Q: The target is peptidyl-prolyl cis-trans isomerase C from Planctomycetota: MLRIQARHIQVSTPELANEVMTQWQQGASFDQLAQTYSECPTARQGGSLGEFGPGHMAPELEPVFIEGDIGSVYGPVATAHGYHLVEVTGRKDYP

The starting nanobody, numbered sequentially along its chain, is: QVQLQESGGGLVQPGGSLRLSCAASGFTSKIGLGSWVRQAPGEGREWVSYIASKVPLIYYADSVKGRFTIARDNVKNTLYLLMDSLKSDDTAVYYCARYFLIPVGGYSHYVEFVWGQGTQVTVSS

Predicted starting complex, target first:
Amino acid sequence: MLRIQARHIQVSTPELANEVMTQWQQGASFDQLAQTYSECPTARQGGSLGEFGPGHMAPELEPVFIEGDIGSVYGPVATAHGYHLVEVTGRKDYP
Amino acid sequence: QVQLQESGGGLVQPGGSLRLSCAASGFTSKIGLGSWVRQAPGEGREWVSYIASKVPLIYYADSVKGRFTIARDNVKNTLYLLMDSLKSDDTAVYYCARYFLIPVGGYSHYVEFVWGQGTQVTVSS
């Protein structure tokens, strides 16, 4: 059973998502960027999505959850809620 | 340059079967996760199935589980959706979508979606 830990930043435009990506690449912490820019309630927890299995989150994000490298930030990914930057912070296949 | 073309749709009676194909052309690098998404008239998109490229993982939406089968042929660079026991609720335009994770710098990656033009599936008595 695959278990995923991830965090995200949700913004309303791709331009803002790209600006946030640039700041992260320049050394800003992901959790501070989430608290500053994210429009999702998870912003208060640094964008944390907790631990979950495949199929539990917006399907547009599934490719990152399943195939993204841990510690890398991916995006922007468009969903019905806006534009997302996503980081997988853990992934393990439990027997 | 990367193009996806779906085929295999059509009109079928309830209980019937169809095989959708998605041929990819113009690829110069690695192929990402493959998926099928459908959209019925007046409704949002529903992600029907996907097949991962790096791990042996396949997903089906609950609405199609046990009736649909996703497969891929990496030699032909083709994605398939085998649809059995079709119901009127399966009527929709079916799109294939392939995902690419494009390195930008450091540990940053852009996500690029490539979508086909869609193929109509109509299940009618």

A: Every structure and effect described here comes from comparing computer predictions of the interface, and none is measured.

Q: The first mutant is S108V in the binder's CDR3, where serine rests against the target's helical M21 and Q25. What is the net effect on binding?

A: Essentially none is predicted, so the starting design remains the incumbent. Valine keeps both neighbours and adds target W24. Elsewhere, binder K54 gains a salt bridge to target D69, while binder L101 loses target E67. These small shifts may offset one another.

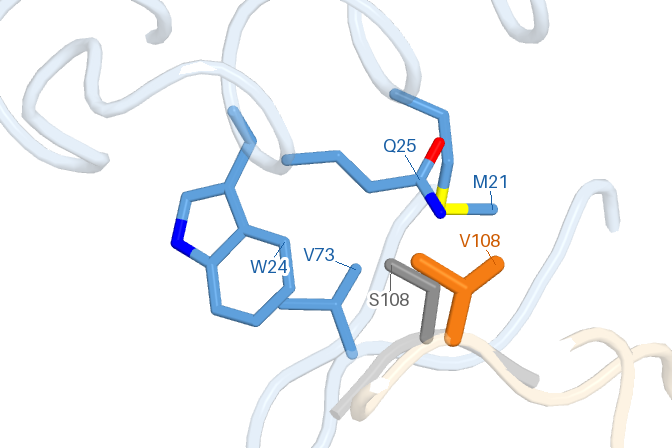
S108V is shown with the old side chain in gray, the new one in orange, and target M21, W24, Q25 and V73 in blue. Dashes in these pictures mark polar contacts in a single prediction; a bond that most other predictions lack is treated as absent in the text.

Q: G105, also in CDR3, only grazes target Q25. Any binding penalty from G105V?

A: None is predicted, and no bonus either, so glycine stays. Valine also just brushes Q25, which suggests the position is too peripheral to use an added side chain.

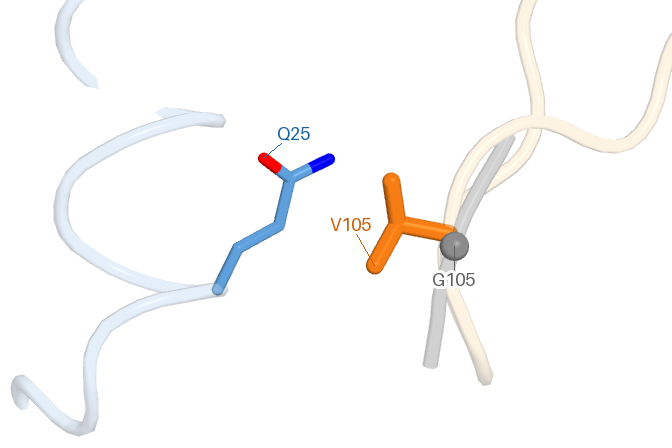
G105V is shown beside target Q25.

Q: H109 in CDR3 lies against target Y74, and its backbone hydrogen-bonds to the backbone of target V73 and G75. Would H109G bind more weakly than the incumbent, or more strongly?

A: Far more strongly, the prediction says, and this mutant becomes the incumbent. Glycine gives up Y74 but keeps the backbone bonds. Binder L101 gains target V64, and binder Y107 gains a backbone hydrogen bond to target W24, though Y107 leaves target S72 and binder V111 leaves Y74. Removing the side chain may let the loop settle more comfortably along the target's backbone.

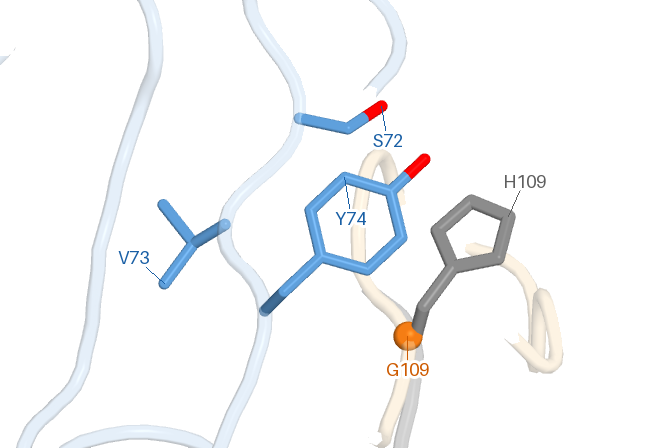
H109G is shown with target S72, V73 and Y74.

Q: The next mutant combines Y50F and Y107N. In CDR2, Y50 contacts target E62 and I66 and hydrogen-bonds to E62 and the G55 backbone. In CDR3, Y107 leans on target W24 and makes backbone hydrogen bonds with W24 and V73. Is the pair expected to keep, gain or lose binding?

A: It is expected to keep it, and the incumbent stands. Phenylalanine loses the hydrogen bonds but still meets E62 and I66, while asparagine preserves the contacts at 107. The ring at 50 and the backbone at 107 may be what matter, although opposing effects could cancel.

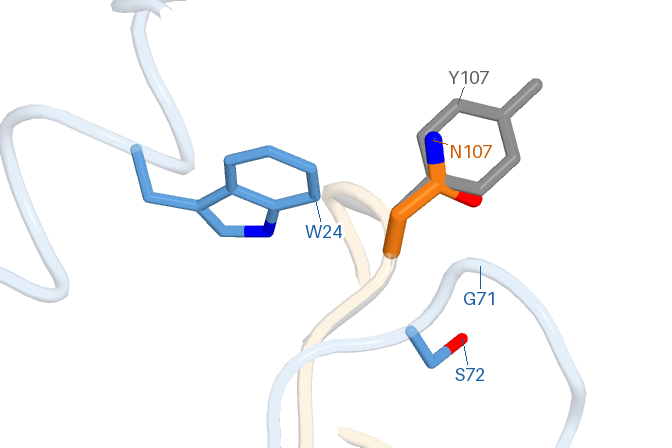
Y107N is shown with target W24, G71 and S72.

Q: A52 in CDR2 touches target E67, and binder S108 sits against target M21 and Q25, now with a hydrogen bond to Q25. Would you keep or drop a mutant with A52T and S108V?

A: Drop it; predicted binding suffers. Threonine contacts target I66 instead of E67, and binder L57 loses I66. Valine again adds target W24 but cannot make the Q25 hydrogen bond. S108V alone is neutral in the starting design, so crowding by the branched threonine is a plausible cause, but the background differs and neither mutation is isolated here.

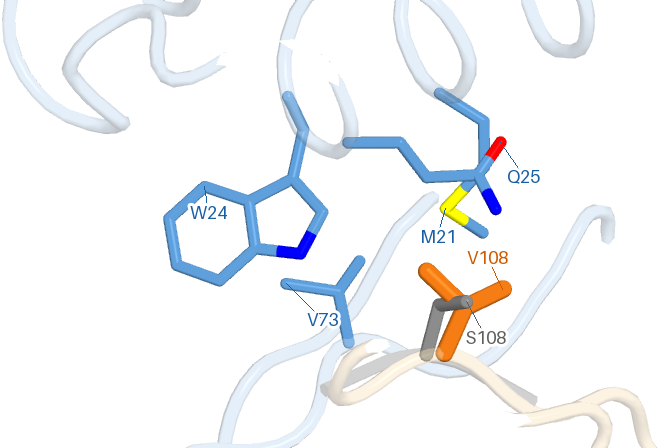
S108V is shown with target M21, W24, Q25 and V73.

Q: L101 in CDR3 nestles among target P63, V64, E67 and Y74, while binder S108 still meets target M21 and Q25. Is a mutant with L101W and S108N a weaker or stronger partner?

A: Much weaker, it appears from the model, so both mutations are set aside. Tryptophan keeps E67 and Y74 and reaches target G68, but leaves P63 and V64. Asparagine abandons the helix and only skims target S72 and V73, and binder Y107 loses its hydrogen bond to target W24. New contacts from binder L33 and V111 do not compensate. An oversized ring, the lost helix contacts or both could be responsible.

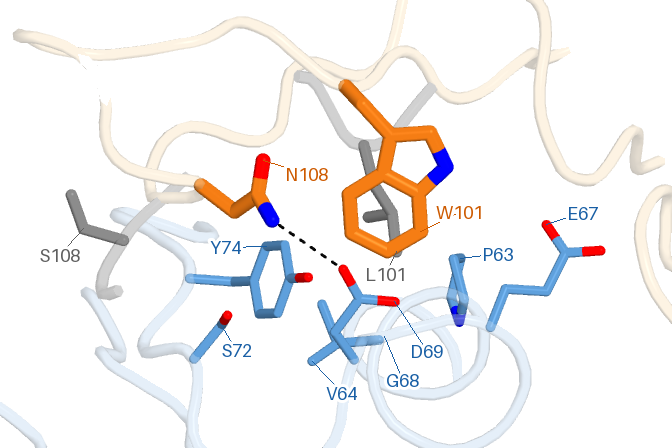
L101W and S108N are shown with target P63, V64, E67, G68, S72 and Y74.

Q: Y110 in CDR3 makes only glancing contact with target Y74 and G75. What is the net effect of Y110T on binding?

A: No net effect is predicted, and tyrosine stays. Threonine is similarly remote from those residues, so the ring probably contributes little. Binder L57 also loses target P54, at no apparent cost.

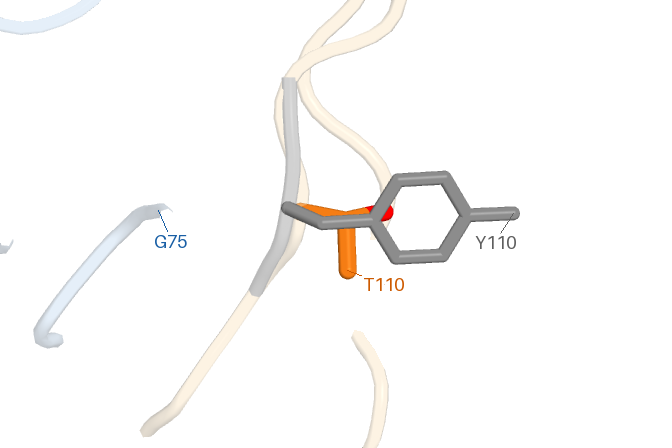
Y110T is shown near target G75.

Q: Y110G removes that lightly engaged side chain altogether. Any binding penalty?

A: None in the model, and no bonus, so the incumbent is unchanged. Glycine remains at the fringe of target Y74 and G75, supporting the idea that this side chain does little at the interface.

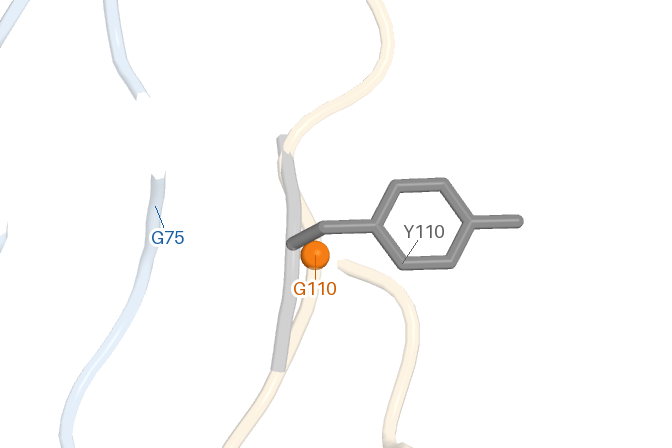
Y110G is shown near target G75.

Q: Binder Y107 rests on target W24 and bonds through its backbone to W24 and V73. Would Y107L bind more weakly or more strongly?

A: Probably neither; the two are predicted to be roughly equal, and tyrosine is retained. Leucine reproduces all those contacts, as asparagine does, which points to an interaction carried mostly by the main chain.

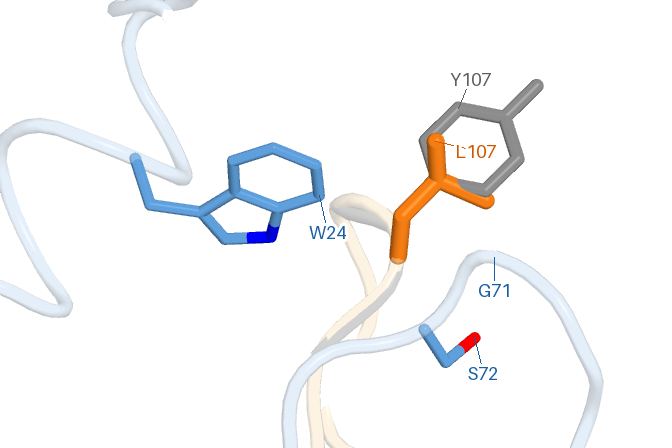
Y107L is shown with target W24, G71 and S72.

Q: L57 in CDR2 spans target P54 and I66. Should L57P keep, gain or lose binding?

A: It is predicted to keep it, without replacing the incumbent. Proline holds I66 but loses P54, and binder K54 loses its packing and backbone hydrogen bond with target E67. The contacts do not explain why these losses cost so little.

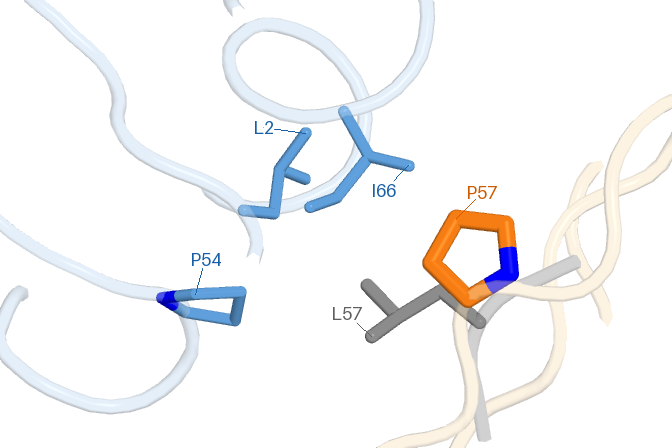
L57P is shown with target L2, P54 and I66.

Q: Binder L101 sits among target P63, V64, E67 and Y74. Would you keep L101S or drop it?

A: Drop it; computed binding suffers badly. Serine reaches only Y74. Binder Y107 also stops resting on target W24, although binder L33 gains a backbone hydrogen bond to E67. A small polar side chain probably leaves this largely hydrophobic patch poorly covered.

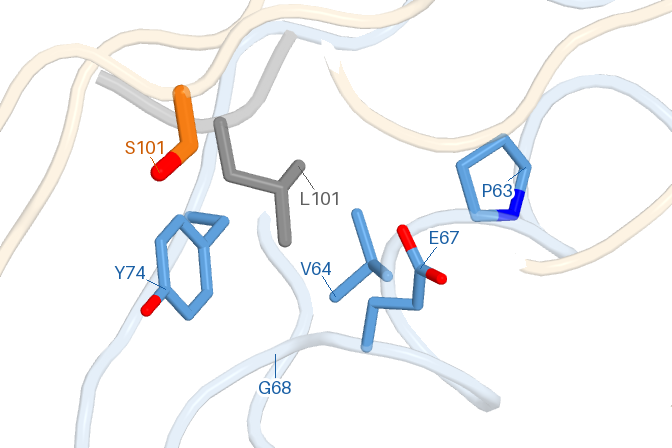
L101S is shown with target P63, V64, E67, G68 and Y74.

Q: F113 in CDR3 lies against V77 on a target strand. Is F113Y a weaker or stronger partner?

A: Apparently neither, going by the prediction, so phenylalanine stays. Tyrosine exchanges the V77 contact for a hydrogen bond to the backbone of target E60, which looks like an even trade.

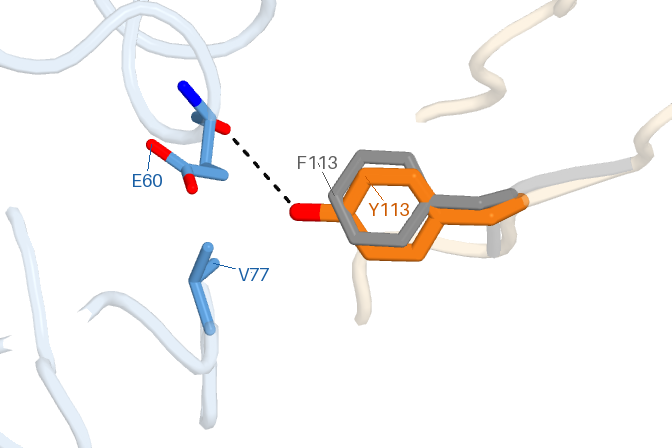
F113Y is shown with target E60 and V77.

Q: V111 in CDR3 also touches target V77. What is the net effect on binding of V111L?

A: The model shows no net effect, and valine is retained. The longer leucine keeps V77 and reaches target P63, but binder Y50 loses target I66. The gain and the loss may balance.

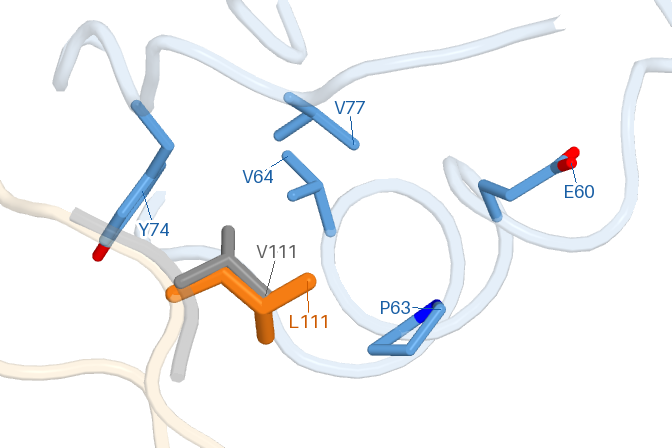
V111L is shown with target E60, P63, V64, Y74 and V77.

Q: L101I swaps in an isomer of the leucine that meets target P63, V64, E67 and Y74. Any binding penalty?

A: None is expected, nor any bonus, so leucine stays. Isoleucine contacts only Y74, just as serine does, so the contacts alone do not explain their different outcomes. The likely requirement is a hydrophobic side chain of about this volume, with some freedom in its shape.

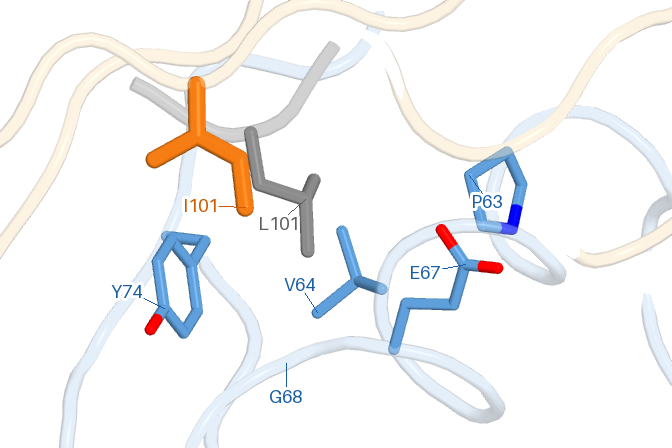
L101I is shown with target P63, V64, E67, G68 and Y74.

Q: In the incumbent, L33 of CDR1 scarcely reaches target P63, I66 and E67. Would L33F bind more weakly or more strongly?

A: More strongly, according to the prediction, and it joins H109G in the new incumbent. Phenylalanine lies firmly against all of those residues and target E62 as well. Its broad, flat ring probably fills space over the helix that leucine leaves open, covering the proline, the isoleucine and the nonpolar stems of the glutamates.

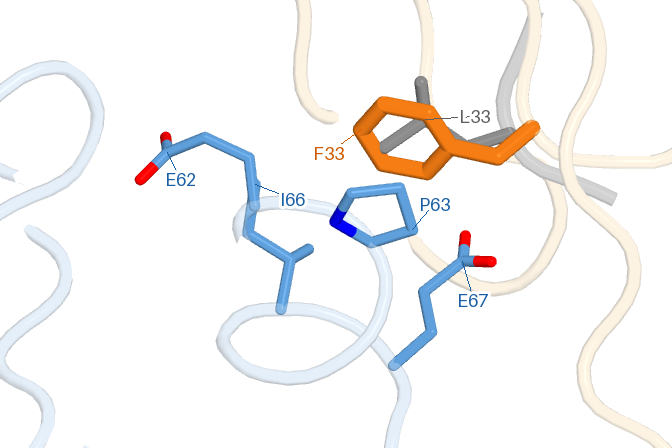
L33F is shown with target E62, P63, I66 and E67.

Q: In CDR3, Y99 touches target P63, and Y107 has its contacts with target W24 and V73. Is Y99A together with Y107R expected to keep, gain or lose binding?

A: It is expected to gain, and both mutations enter the incumbent. Alanine still touches P63, arginine preserves the W24 contact and the backbone bonds, and binder F113 now reaches target E60. Less bulk at 99 might help the loop settle, or a positive charge might suit this acidic site. Neither mutation appears alone, so the credit cannot be assigned.

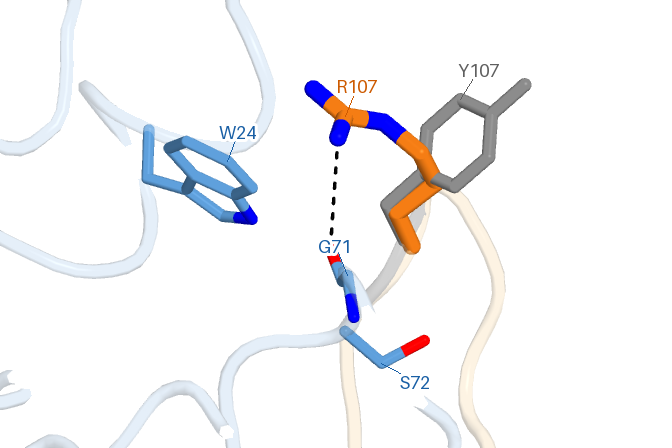
Y107R is shown with target W24, G71 and S72.

Q: Binder F33 now covers target E62, P63, I66 and E67, and binder A52 touches E67. Would you keep or drop F33L combined with A52H?

A: Drop it; modelled binding falls sharply. Leucine retains only E62 and P63. Histidine hydrogen-bonds to E62 and sits against E62 and I66, but binder S53 and K54 lose their hydrogen bonds to E67. The mutant undoes a favourable mutation, and the larger residue at 52 may also push CDR2 off E67, though their shares of the loss are unknown.

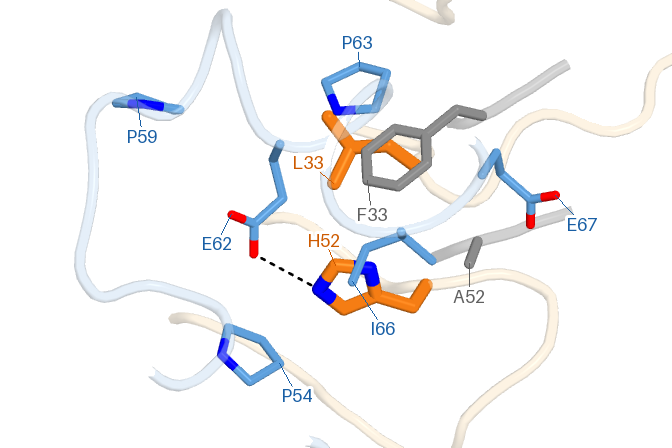
F33L and A52H are shown with target P54, P59, E62, P63, I66 and E67.

Q: Binder L57 still spans target P54 and I66. Is L57V a weaker or stronger partner?

A: Neither, as far as the prediction shows, so the incumbent holds. Valine reaches both residues, suggesting that a shorter hydrophobic side chain is enough here.

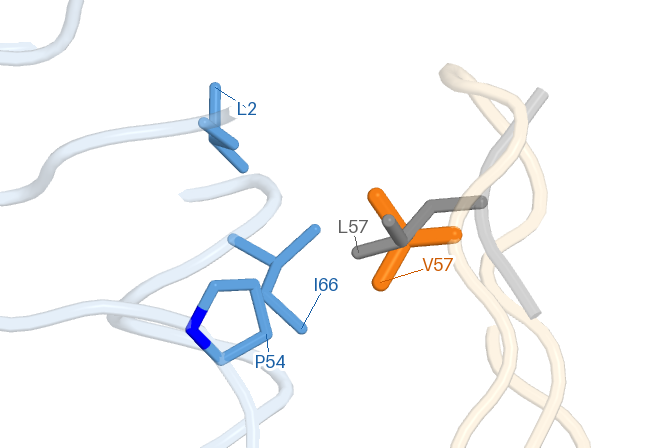
L57V is shown with target L2, P54 and I66.

Q: Which design ranks best overall?

A: The one carrying L33F, Y99A, Y107R and H109G. It is predicted to bind far better than the start, and its interface is modelled with confidence. Its sequence is: QVQLQESGGGLVQPGGSLRLSCAASGFTSKIGFGSWVRQAPGEGREWVSYIASKVPLIYYADSVKGRFTIARDNVKNTLYLLMDSLKSDDTAVYYCARAFLIPVGGRSGYVEFVWGQGTQVTVSS

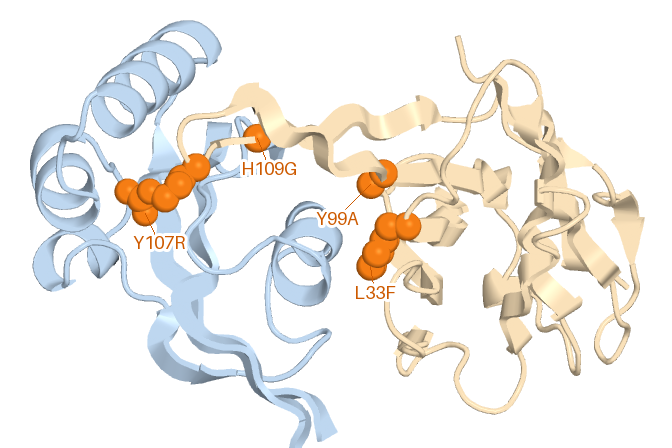
The whole final complex is shown with the target in pale blue, the binder in pale orange, and the side chains that differ from the start as orange spheres.

Q: What does this target want from a binder?

A: The predictions favour close coverage of the target's helical stretch from P59 to E67, together with backbone pairing along its V73 to G75 loop.

Over the helix, they favour phenylalanine rather than leucine at binder position 33, and a medium-sized hydrophobic residue, leucine or isoleucine, at 101. In CDR2, the best design keeps a small alanine at 52, with S53 and K54 hydrogen-bonding to target E67. The aromatic rings of binder W47 and Y50 cover more of the same stretch.

Along the loop, they strongly favour glycine over histidine at binder position 109. Serine at 108 links CDR3 to target M21 and Q25. Position 107 keeps its backbone bonds with varied side chains, and arginine there is favoured in combination with alanine at 99. The substitutions at binder positions 57, 105, 110, 111 and 113 make little predicted difference.

The clearest thing to avoid is a small polar residue such as serine at 101. Tryptophan at 101, asparagine at 108, and threonine or histidine at 52 also look unfavourable, though each is seen only alongside another mutation.